Antibody design against D-ribose pyranase from Spiroplasma helicoides

Target sequence: MLKSNFINSNILEVVSKMGHFDTICICDAGLPIPKEVVRIDLSYVKGKPPFLDLVNSFAEIFSFQKVILASEIKTENSENLNALKKIIDPNKMEFLPHEDFKKLTKNCVAIIRTGECTKFSNIILESGVNF

Starting antibody Fv, numbered sequentially along each chain: VH: EVQLQQSGPELVQPGASVKISCKTSGYTSIRDWTHWVKQSHGKSLEWIGGIFPAIDYTSYKQSFKDKATLTVDKSSSTAYMELNSLTSEDSAVYYCATEKFHYWGQGTLVTVSA VL: DILLTQSPAILSVSPGERVSFSCRASQSVDDDLHWFQQRINGSPRLLIEYATKLASGIPSRFSGSGSGTDFTLTINSVESEDIADYYCQQSFGEPLTFGSGTKLEIK

Backbone model:
């Protein structure tokens, strides 16, 4: 049986195939997901699972060198941004306008949807190298 | 070690254009931000704009939107800034810098003669 | 645009003295305030990022404090190599902006 605390088979399948520079998105309940991108929908009711819970657990198993967020999070959801800064070194954070963030999601290998209902709770993680 | 090497000094006539290059070595991802900064003699630093090549996103300070054009050649790891319609007020040292401003080029002096 | 006001314009101190540089933002920038050193004929050099974090390779005599609108850079014991101009810069919002600078002179 898998020894990792992270057990979601759909996420683990995608992550095991990712190489350097590949990207994956974790999003709130409202983010539009392009039809051509793999959708991993974890939401079941409003607020569940929370965005920060998934990001925290995902960071334990995924080596990333950069993350991208919408600039609007700074003013519209500073609480979640401050919590993210406890999980992720601010030096790895890049900010783009939300409209440009959405364009970048088309390049992700998958988009993992949470039940998060607070504004701009969306993050793109770019794979680093762990060897 | 990351290094940003800028093109050499420029002496130009008013109304001309100049294109400054910024070549990155030791840095493994040209997909990241390149920022451009102006410093007139004896004055502070002024952000001109930045380019994020991963999605061809370019952002400019409003006062430079009609003055500067930022581009990147990914194959040569070289960023460019073109300044048009030069006046004496454009005489300055111009820097390129990496994401988060951890590394800076050596600067390019542009002198616009009267 | 977020205006950064640095004061004073010139600091003149003796070697070994403690010196502080002030930066005030026209609106809150949270902790997205960074400090740079520029020696004569040199490029800017990052000293402090995110208000308080010492950048890699920077001596521990440098420190930063503050949040929101009021920020301070401190050199505990000034050395002769610290002769430079010092700038604050905010990354909270575009356009990114720099302060007017403070020149440090050593007597």
């Amino acid at each position: 049986m898998l020894k990792s605390n992270f057990i979601n088979s759909n996420i683990l399948e995608v992550v095991s195939k990712m190489g350097h520079f590949d990207t994956i998105c974790i999003c709130d309940a409202g983010l539009p997901i392009p039809k051509e991108v793999v959708r991993i929908d974890l939401s079941y009711v409003k607020g569940k699972p929370p965005f920060l819970d998934l990001v925290n657990s995902f960071a334990e198993i995924f080596s990333f060198q950069k993350v991208i967020l919408a600039s609007e999070i700074k003013t519209e959801n500073s609480e979640n941004l401050n919590a993210l800064k406890k999980i992720i070194d601010p030096n790895k954070m890049e900010f783009l306008p939300h409209e440009d963030f959405k364009k970048l999601t088309k390049n992700c290998v998958a988009i993992i949807r949470t039940g998060e209902c607070t504004k701009f709770s969306n993050i793109i993680l770019e794979s680093g190298v762990n060897f | 070690e990351v290094q940003l090497q800028q093109s050499g000094p420029e002496l130009v006539q008013p109304g001309a254009s100049v294109k400054i290059s910024c070549k990155t070595s030791g840095y493994t991802s040209i997909r990241d931000w390149t920022h451009w900064v102006k410093q007139s003699h004896g004055k502070s630093l002024e952000w001109i704009g930045g380019i994020f090549p991963a999605i061809d996103y370019t952002s400019y300070k409003q006062s430079f939107k009609d003055k500067a054009t930022l581009t990147v050649d990914k194959s040569s790891s070289t960023a460019y800034m073109e300044l048009n319609s030069l006046t004496s007020e454009d005489s300055a040292v111009y820097y390129c810098a990496t994401e988060k401003f951890h590394y800076w080029g050596q600067g390019t002096l542009v002198t616009v003669s009267a | 645009d977020i205006l950064l006001t640095q004061s004073p314009a010139i600091l003149s101190v003796s070697p070994g003295e403690r010196v502080s540089f002030s930066c005030r933002a026209s609106q809150s920038v949270d902790d997205d305030l960074h400090w740079f050193q520029q020696r004569i004929n040199g490029s800017p050099r990052l000293l402090i990022e995110y208000a308080t974090k010492l950048a890699s390779g920077i001596p521990s005599r440098f420190s930063g404090s503050g949040s929101g609108t009021d920020f301070t850079l401190t050199i505990n014991s000034v050395e002769s190599e610290d002769i430079a101009d010092y700038y604050c810069q905010q990354s909270f919002g575009e356009p990114l902006t720099f302060g007017s600078g403070t020149k440090l002179e050593i007597k």

All structures and outcomes here came from computer predictions, and none was measured.

Candidate 1 combined light-chain Y50I and F92S. Y50, in CDR-L2, had packed against target P90 and hydrogen-bonded to its backbone. F92, in CDR-L3, had rested on target K74 and T75, with a backbone hydrogen bond to K74. The pair ranked far lower than the starting design and was dropped. The complex could not be modelled reliably, so the new contacts were unknown. Losing aromatic surface from both loops may have unsettled the interface, but neither swap could be blamed individually.

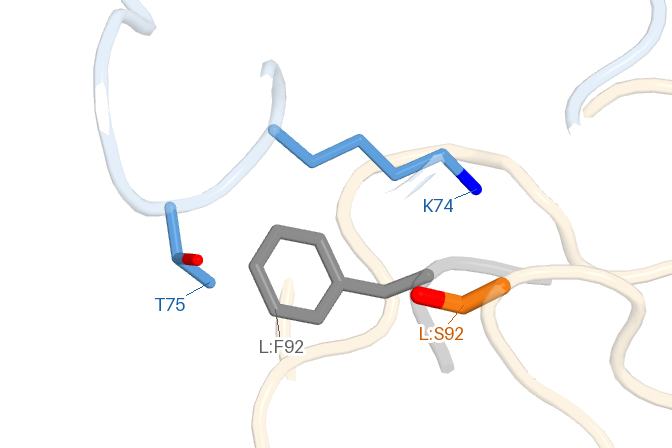
Light-chain F92S beside target K74 and T75, with the old side chain in gray, the new one in orange and target residues in blue. Throughout, dashed lines are the polar contacts of just the one model drawn; some don't hold up in repeat predictions, and the text doesn't count them.

Candidate 2 made heavy-chain R31I in CDR-H1, where the arginine had only grazed target E126. It ranked higher and became the best design so far. The isoleucine packed against target K66, I68 and E126, and nearby heavy-chain Y27 and S29 reached target F21 and E126, respectively. Some contacts elsewhere lapsed, including the salt bridge from light-chain D32 to target K85. A nonpolar side chain probably suited I68 and the carbon stems of its charged neighbors better than arginine had.

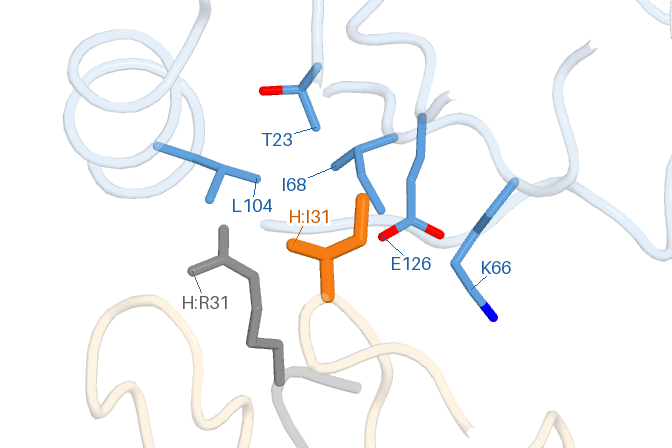
Heavy-chain R31I near target T23, K66, I68, L104 and E126, with the old binder laid onto the new pose.

Candidate 3 tried D32S at the next heavy-chain position. The aspartate had formed a salt bridge with target K66 while lying close to the negative charge of target E94. This swap was expected to help, and it was carried forward. Serine hydrogen-bonded to K66, although heavy-chain K100 lost a salt bridge to E94. Relief from repulsion likely outweighed the lost charge pairs, since a neutral hydroxyl can sit comfortably between a lysine and a glutamate.

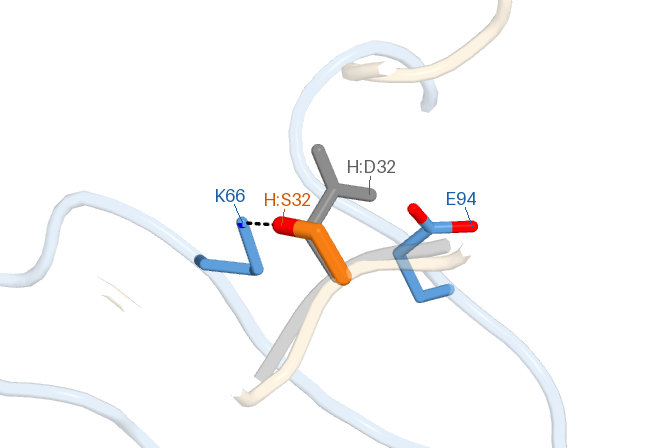
Heavy-chain D32S with target K66 and E94.

Candidate 4 carried light-chain K53Q, replacing a CDR-L2 lysine that had made a salt bridge with target D89. It ranked level with the best design so far and was not kept. The glutamine merely brushed target D89, P90 and N91. The salt bridge apparently contributed little, as is common for charge pairs exposed to water.

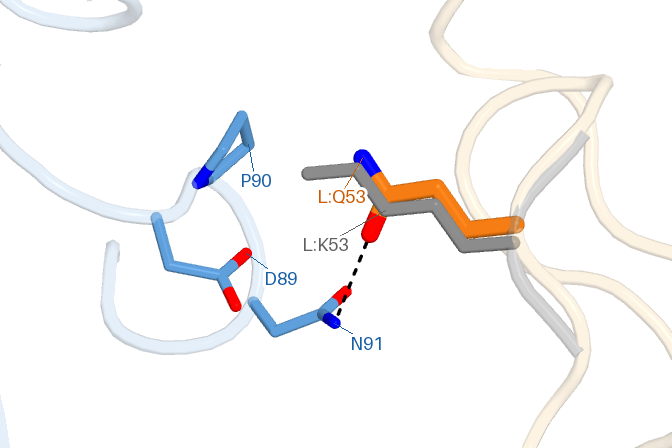
Light-chain K53Q near target D89, P90 and N91.

Candidate 5 introduced light-chain D30S in CDR-L1, where the aspartate had no consistent contact with the target. The ranking hardly moved, and D30 stayed. Serine made only glancing contact with target K85, suggesting that the position was too peripheral for this swap to matter.

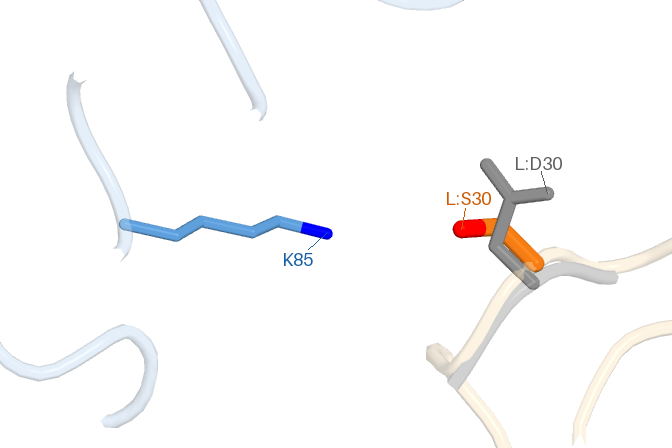
Light-chain D30S near target K85.

Candidate 6 made light-chain S91Q in CDR-L3. The serine had hydrogen-bonded to target K74 through its own backbone. The swap was expected neither to help nor to hurt and was set aside. Glutamine preserved the same bond and added nothing, as might be expected of a contact that did not use the side chain.

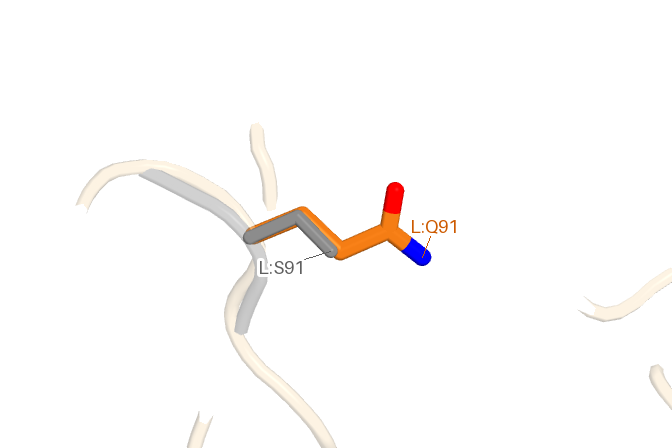
Light-chain S91Q, with no target residue close enough to be drawn.

Candidate 7 tested heavy-chain K100N in CDR-H3. The lysine had lain against target N91 and E94 and hydrogen-bonded to the backbone of target M93. The candidate ranked about the same as the best design so far, so lysine remained. Asparagine gave up the packing but bonded to the backbones of both N91 and M93. A hydrogen-bond donor seemed sufficient here, with or without a positive charge.

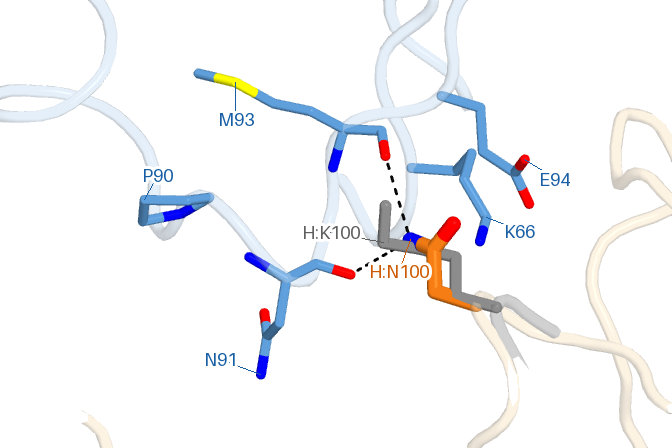
Heavy-chain K100N among target K66, P90, N91, M93 and E94.

Candidate 8 paired heavy-chain I55N with light-chain K53L. I55, in CDR-H2, had packed against target L96, D100, K103 and L104, while K53 had its salt bridge to target D89. Together the swaps were expected to hurt, and both were discarded. The asparagine retained only L104, and the leucine scarcely reached D89. New contacts from heavy-chain Y27 to target Q65 and from heavy-chain Y57 to L96 did not compensate. Because candidate 4 had tolerated losing the salt bridge, reduced nonpolar packing at heavy-chain 55 was the likelier cause, though neither swap was tested alone.

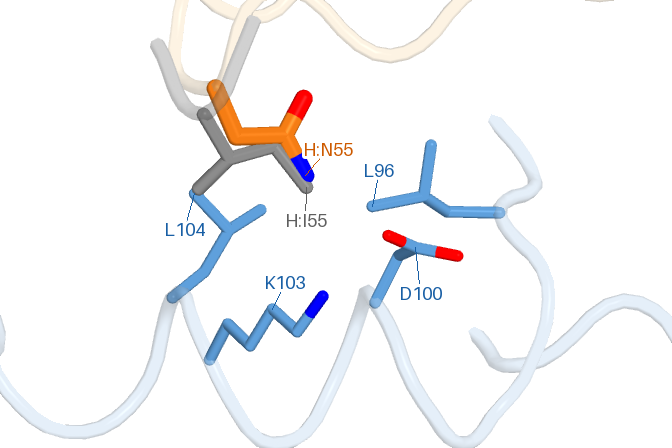
Heavy-chain I55N with target L96, D100, K103 and L104.

Candidate 9 made heavy-chain F52Q in CDR-H2, where the ring had sat on a hydrophobic patch formed by target I68, L96 and L104. It ranked far lower and was rejected. Glutamine made only faint contact with the patch. Heavy-chain W33 also lost its packing on L96, and heavy-chain S32 its bond to target K66. A flexible polar side chain probably could not reproduce the close fit of the phenyl ring.

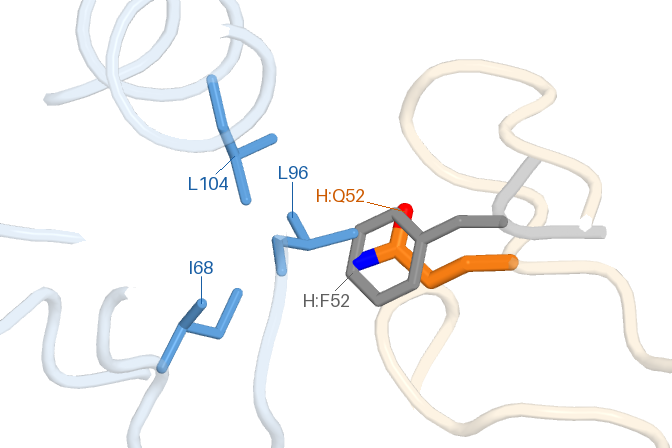
Heavy-chain F52Q over target I68, L96 and L104.

Candidate 10 put Y27W into the heavy chain, at a CDR-H1 tyrosine with no stable target contact in the best design so far. The ranking was essentially unchanged, and the swap was not adopted. Tryptophan packed against target H20, F21 and Q65 and hydrogen-bonded to H20. These added contacts did not explain the lack of a gain.

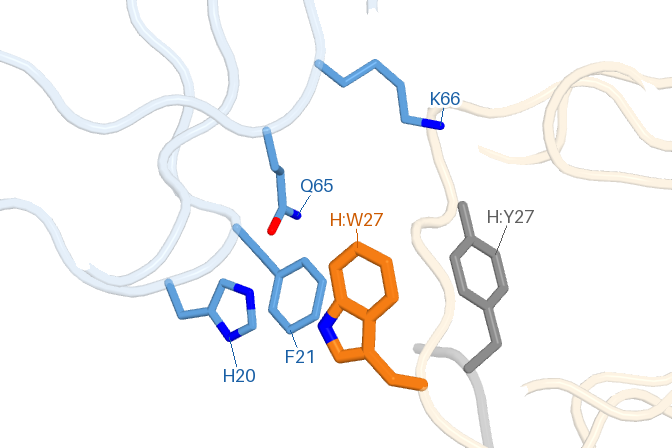
Heavy-chain Y27W near target H20, F21, Q65 and K66.

Candidate 11 combined heavy-chain T28K and E99G. T28, in CDR-H1, had just skimmed target F21. E99, in CDR-H3, had a salt bridge with target K66, and in the starting design it had lain close to target E94. The pair ranked higher, and both swaps entered the best design so far. K28 hydrogen-bonded through its backbone to target Q65, while G99 made little contact beyond grazing E94. Heavy-chain I30 gained packing on F21 and a backbone bond to target E126, and heavy-chain S32 now bonded to E94. Removing another acid near E94 may have helped, as may the resettling of CDR-H1, but the two swaps' contributions could not be separated.

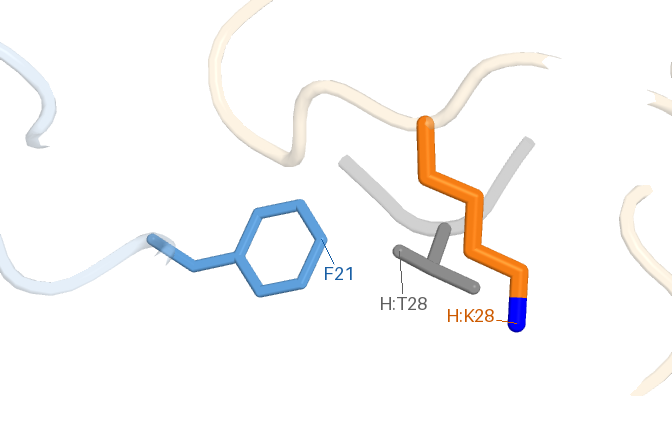
Heavy-chain T28K near target F21.

Candidate 12 tried heavy-chain I30T, replacing the isoleucine that had packed on target F21 and bonded through its backbone to target E126. No real difference in rank followed, so I30 was retained. Threonine kept both interactions and added a side-chain hydrogen bond to E126. The similarly branched residue seemed to fit equally well, and its new bond may only have repaid the cost of shedding water.

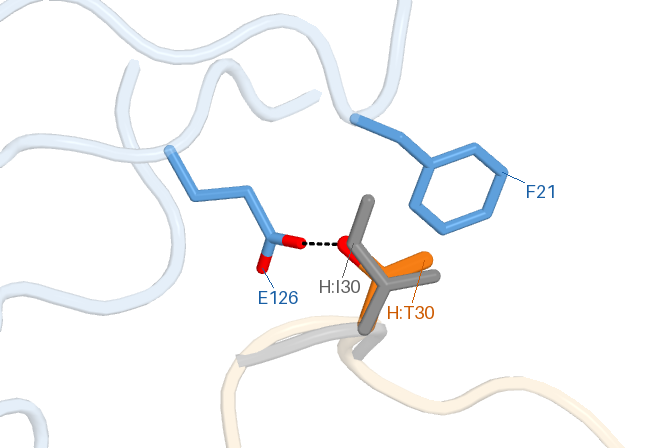
Heavy-chain I30T with target F21 and E126.

Candidate 13 made heavy-chain I31Y. By then the isoleucine was nestled among target T23, K66, I68, L104 and E126. Tyrosine ranked on a par with it and was not carried forward. The ring kept that packing except at K66, while heavy-chain I30 lost its contacts with target F21 and E126, and heavy-chain S32 its bond to target E94. The site appeared to accept either uncharged, largely nonpolar residue, with no net benefit from extra bulk.

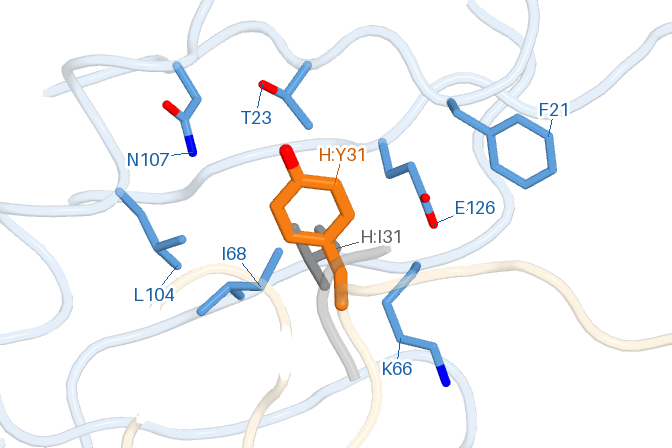
Heavy-chain I31Y among target F21, T23, K66, I68, L104, N107 and E126.

Candidate 14 introduced heavy-chain Y57W in CDR-H2, where the tyrosine had rested against target P97 and D100. The swap was expected to hurt badly, and tyrosine stayed. Tryptophan touched the same residues, while heavy-chain I30 and S32 lost their contacts with target F21, E126 and E94. Those same losses had been tolerated in candidate 13, so the contacts did not account for so large a drop.

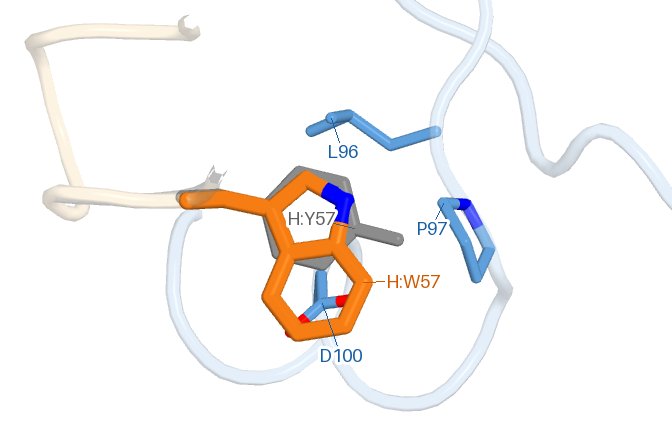
Heavy-chain Y57W near target L96, P97 and D100.

Candidate 15 made heavy-chain F52W, replacing the phenylalanine that had covered target I68, L96 and L104. It ranked far below the best design so far and was dropped. Tryptophan kept I68 and L96 but exchanged L104 for target E94. Heavy-chain W33 gained a bond to E94, but heavy-chain S29 and I30 lost theirs to target E126, and heavy-chain I31 came off target K66. The larger ring probably displaced CDR-H1. Together with F52Q, this suggested that the site needed both the nonpolar character and the size of phenylalanine.

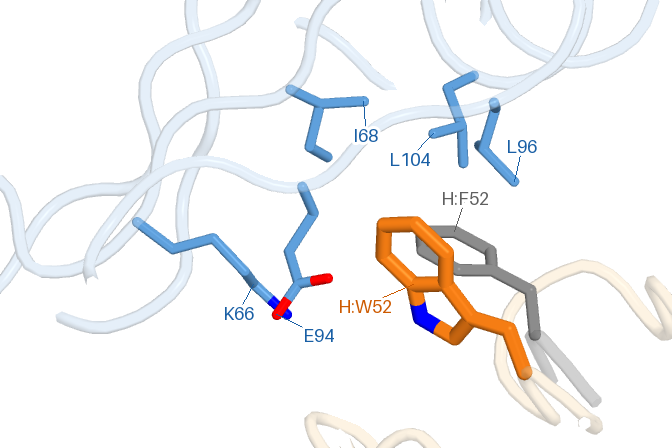
Heavy-chain F52W with target K66, I68, E94, L96 and L104.

The best design overall was candidate 11, which carried heavy-chain T28K, R31I, D32S and E99G with the original light chain. It ranked far higher than the starting design, and its interface was predicted with confidence.

Final sequence: VH: EVQLQQSGPELVQPGASVKISCKTSGYKSIISWTHWVKQSHGKSLEWIGGIFPAIDYTSYKQSFKDKATLTVDKSSSTAYMELNSLTSEDSAVYYCATGKFHYWGQGTLVTVSA VL: DILLTQSPAILSVSPGERVSFSCRASQSVDDDLHWFQQRINGSPRLLIEYATKLASGIPSRFSGSGSGTDFTLTINSVESEDIADYYCQQSFGEPLTFGSGTKLEIK

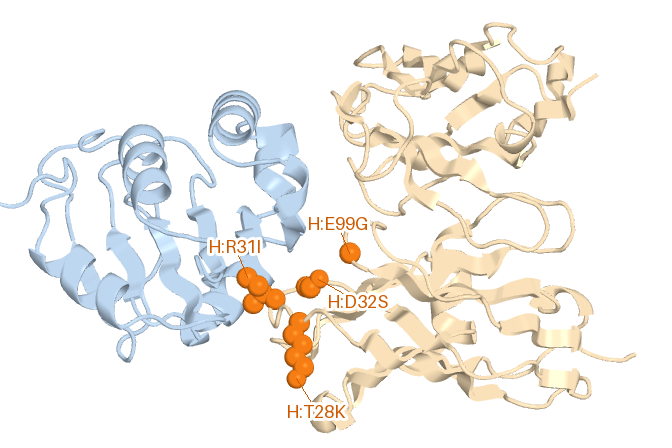
The whole final complex, with the target in pale blue, the binder in pale orange and the side chains that differ from the start as orange spheres.

For this target, the predictions favored well-fitted nonpolar cover over I68, L96 and L104. That meant phenylalanine at heavy-chain 52, isoleucine or tyrosine rather than arginine at 31, and probably isoleucine at 55, with W33 also resting on L96. Near target K66 and E94, they favored a small, neutral hydrogen-bonding residue at heavy-chain 32 over an acid. Lysine at heavy-chain 28 and glycine at 99 were favored as a pair, and either lysine or asparagine at 100 served the backbone of target M93.

The predictions also supported keeping heavy-chain Y57 against target P97 and D100, and retaining light-chain Y50 and F92 over target P90, K74 and T75, although those two were only changed together. The swaps to avoid were glutamine or tryptophan at heavy-chain 52, tryptophan at heavy-chain 57, light-chain Y50I with F92S, and heavy-chain I55N with light-chain K53L. Single swaps at heavy-chain 27 and 30 and light-chain 30, 53 and 91 made little predicted difference, even when they added a hydrogen bond or removed a salt bridge.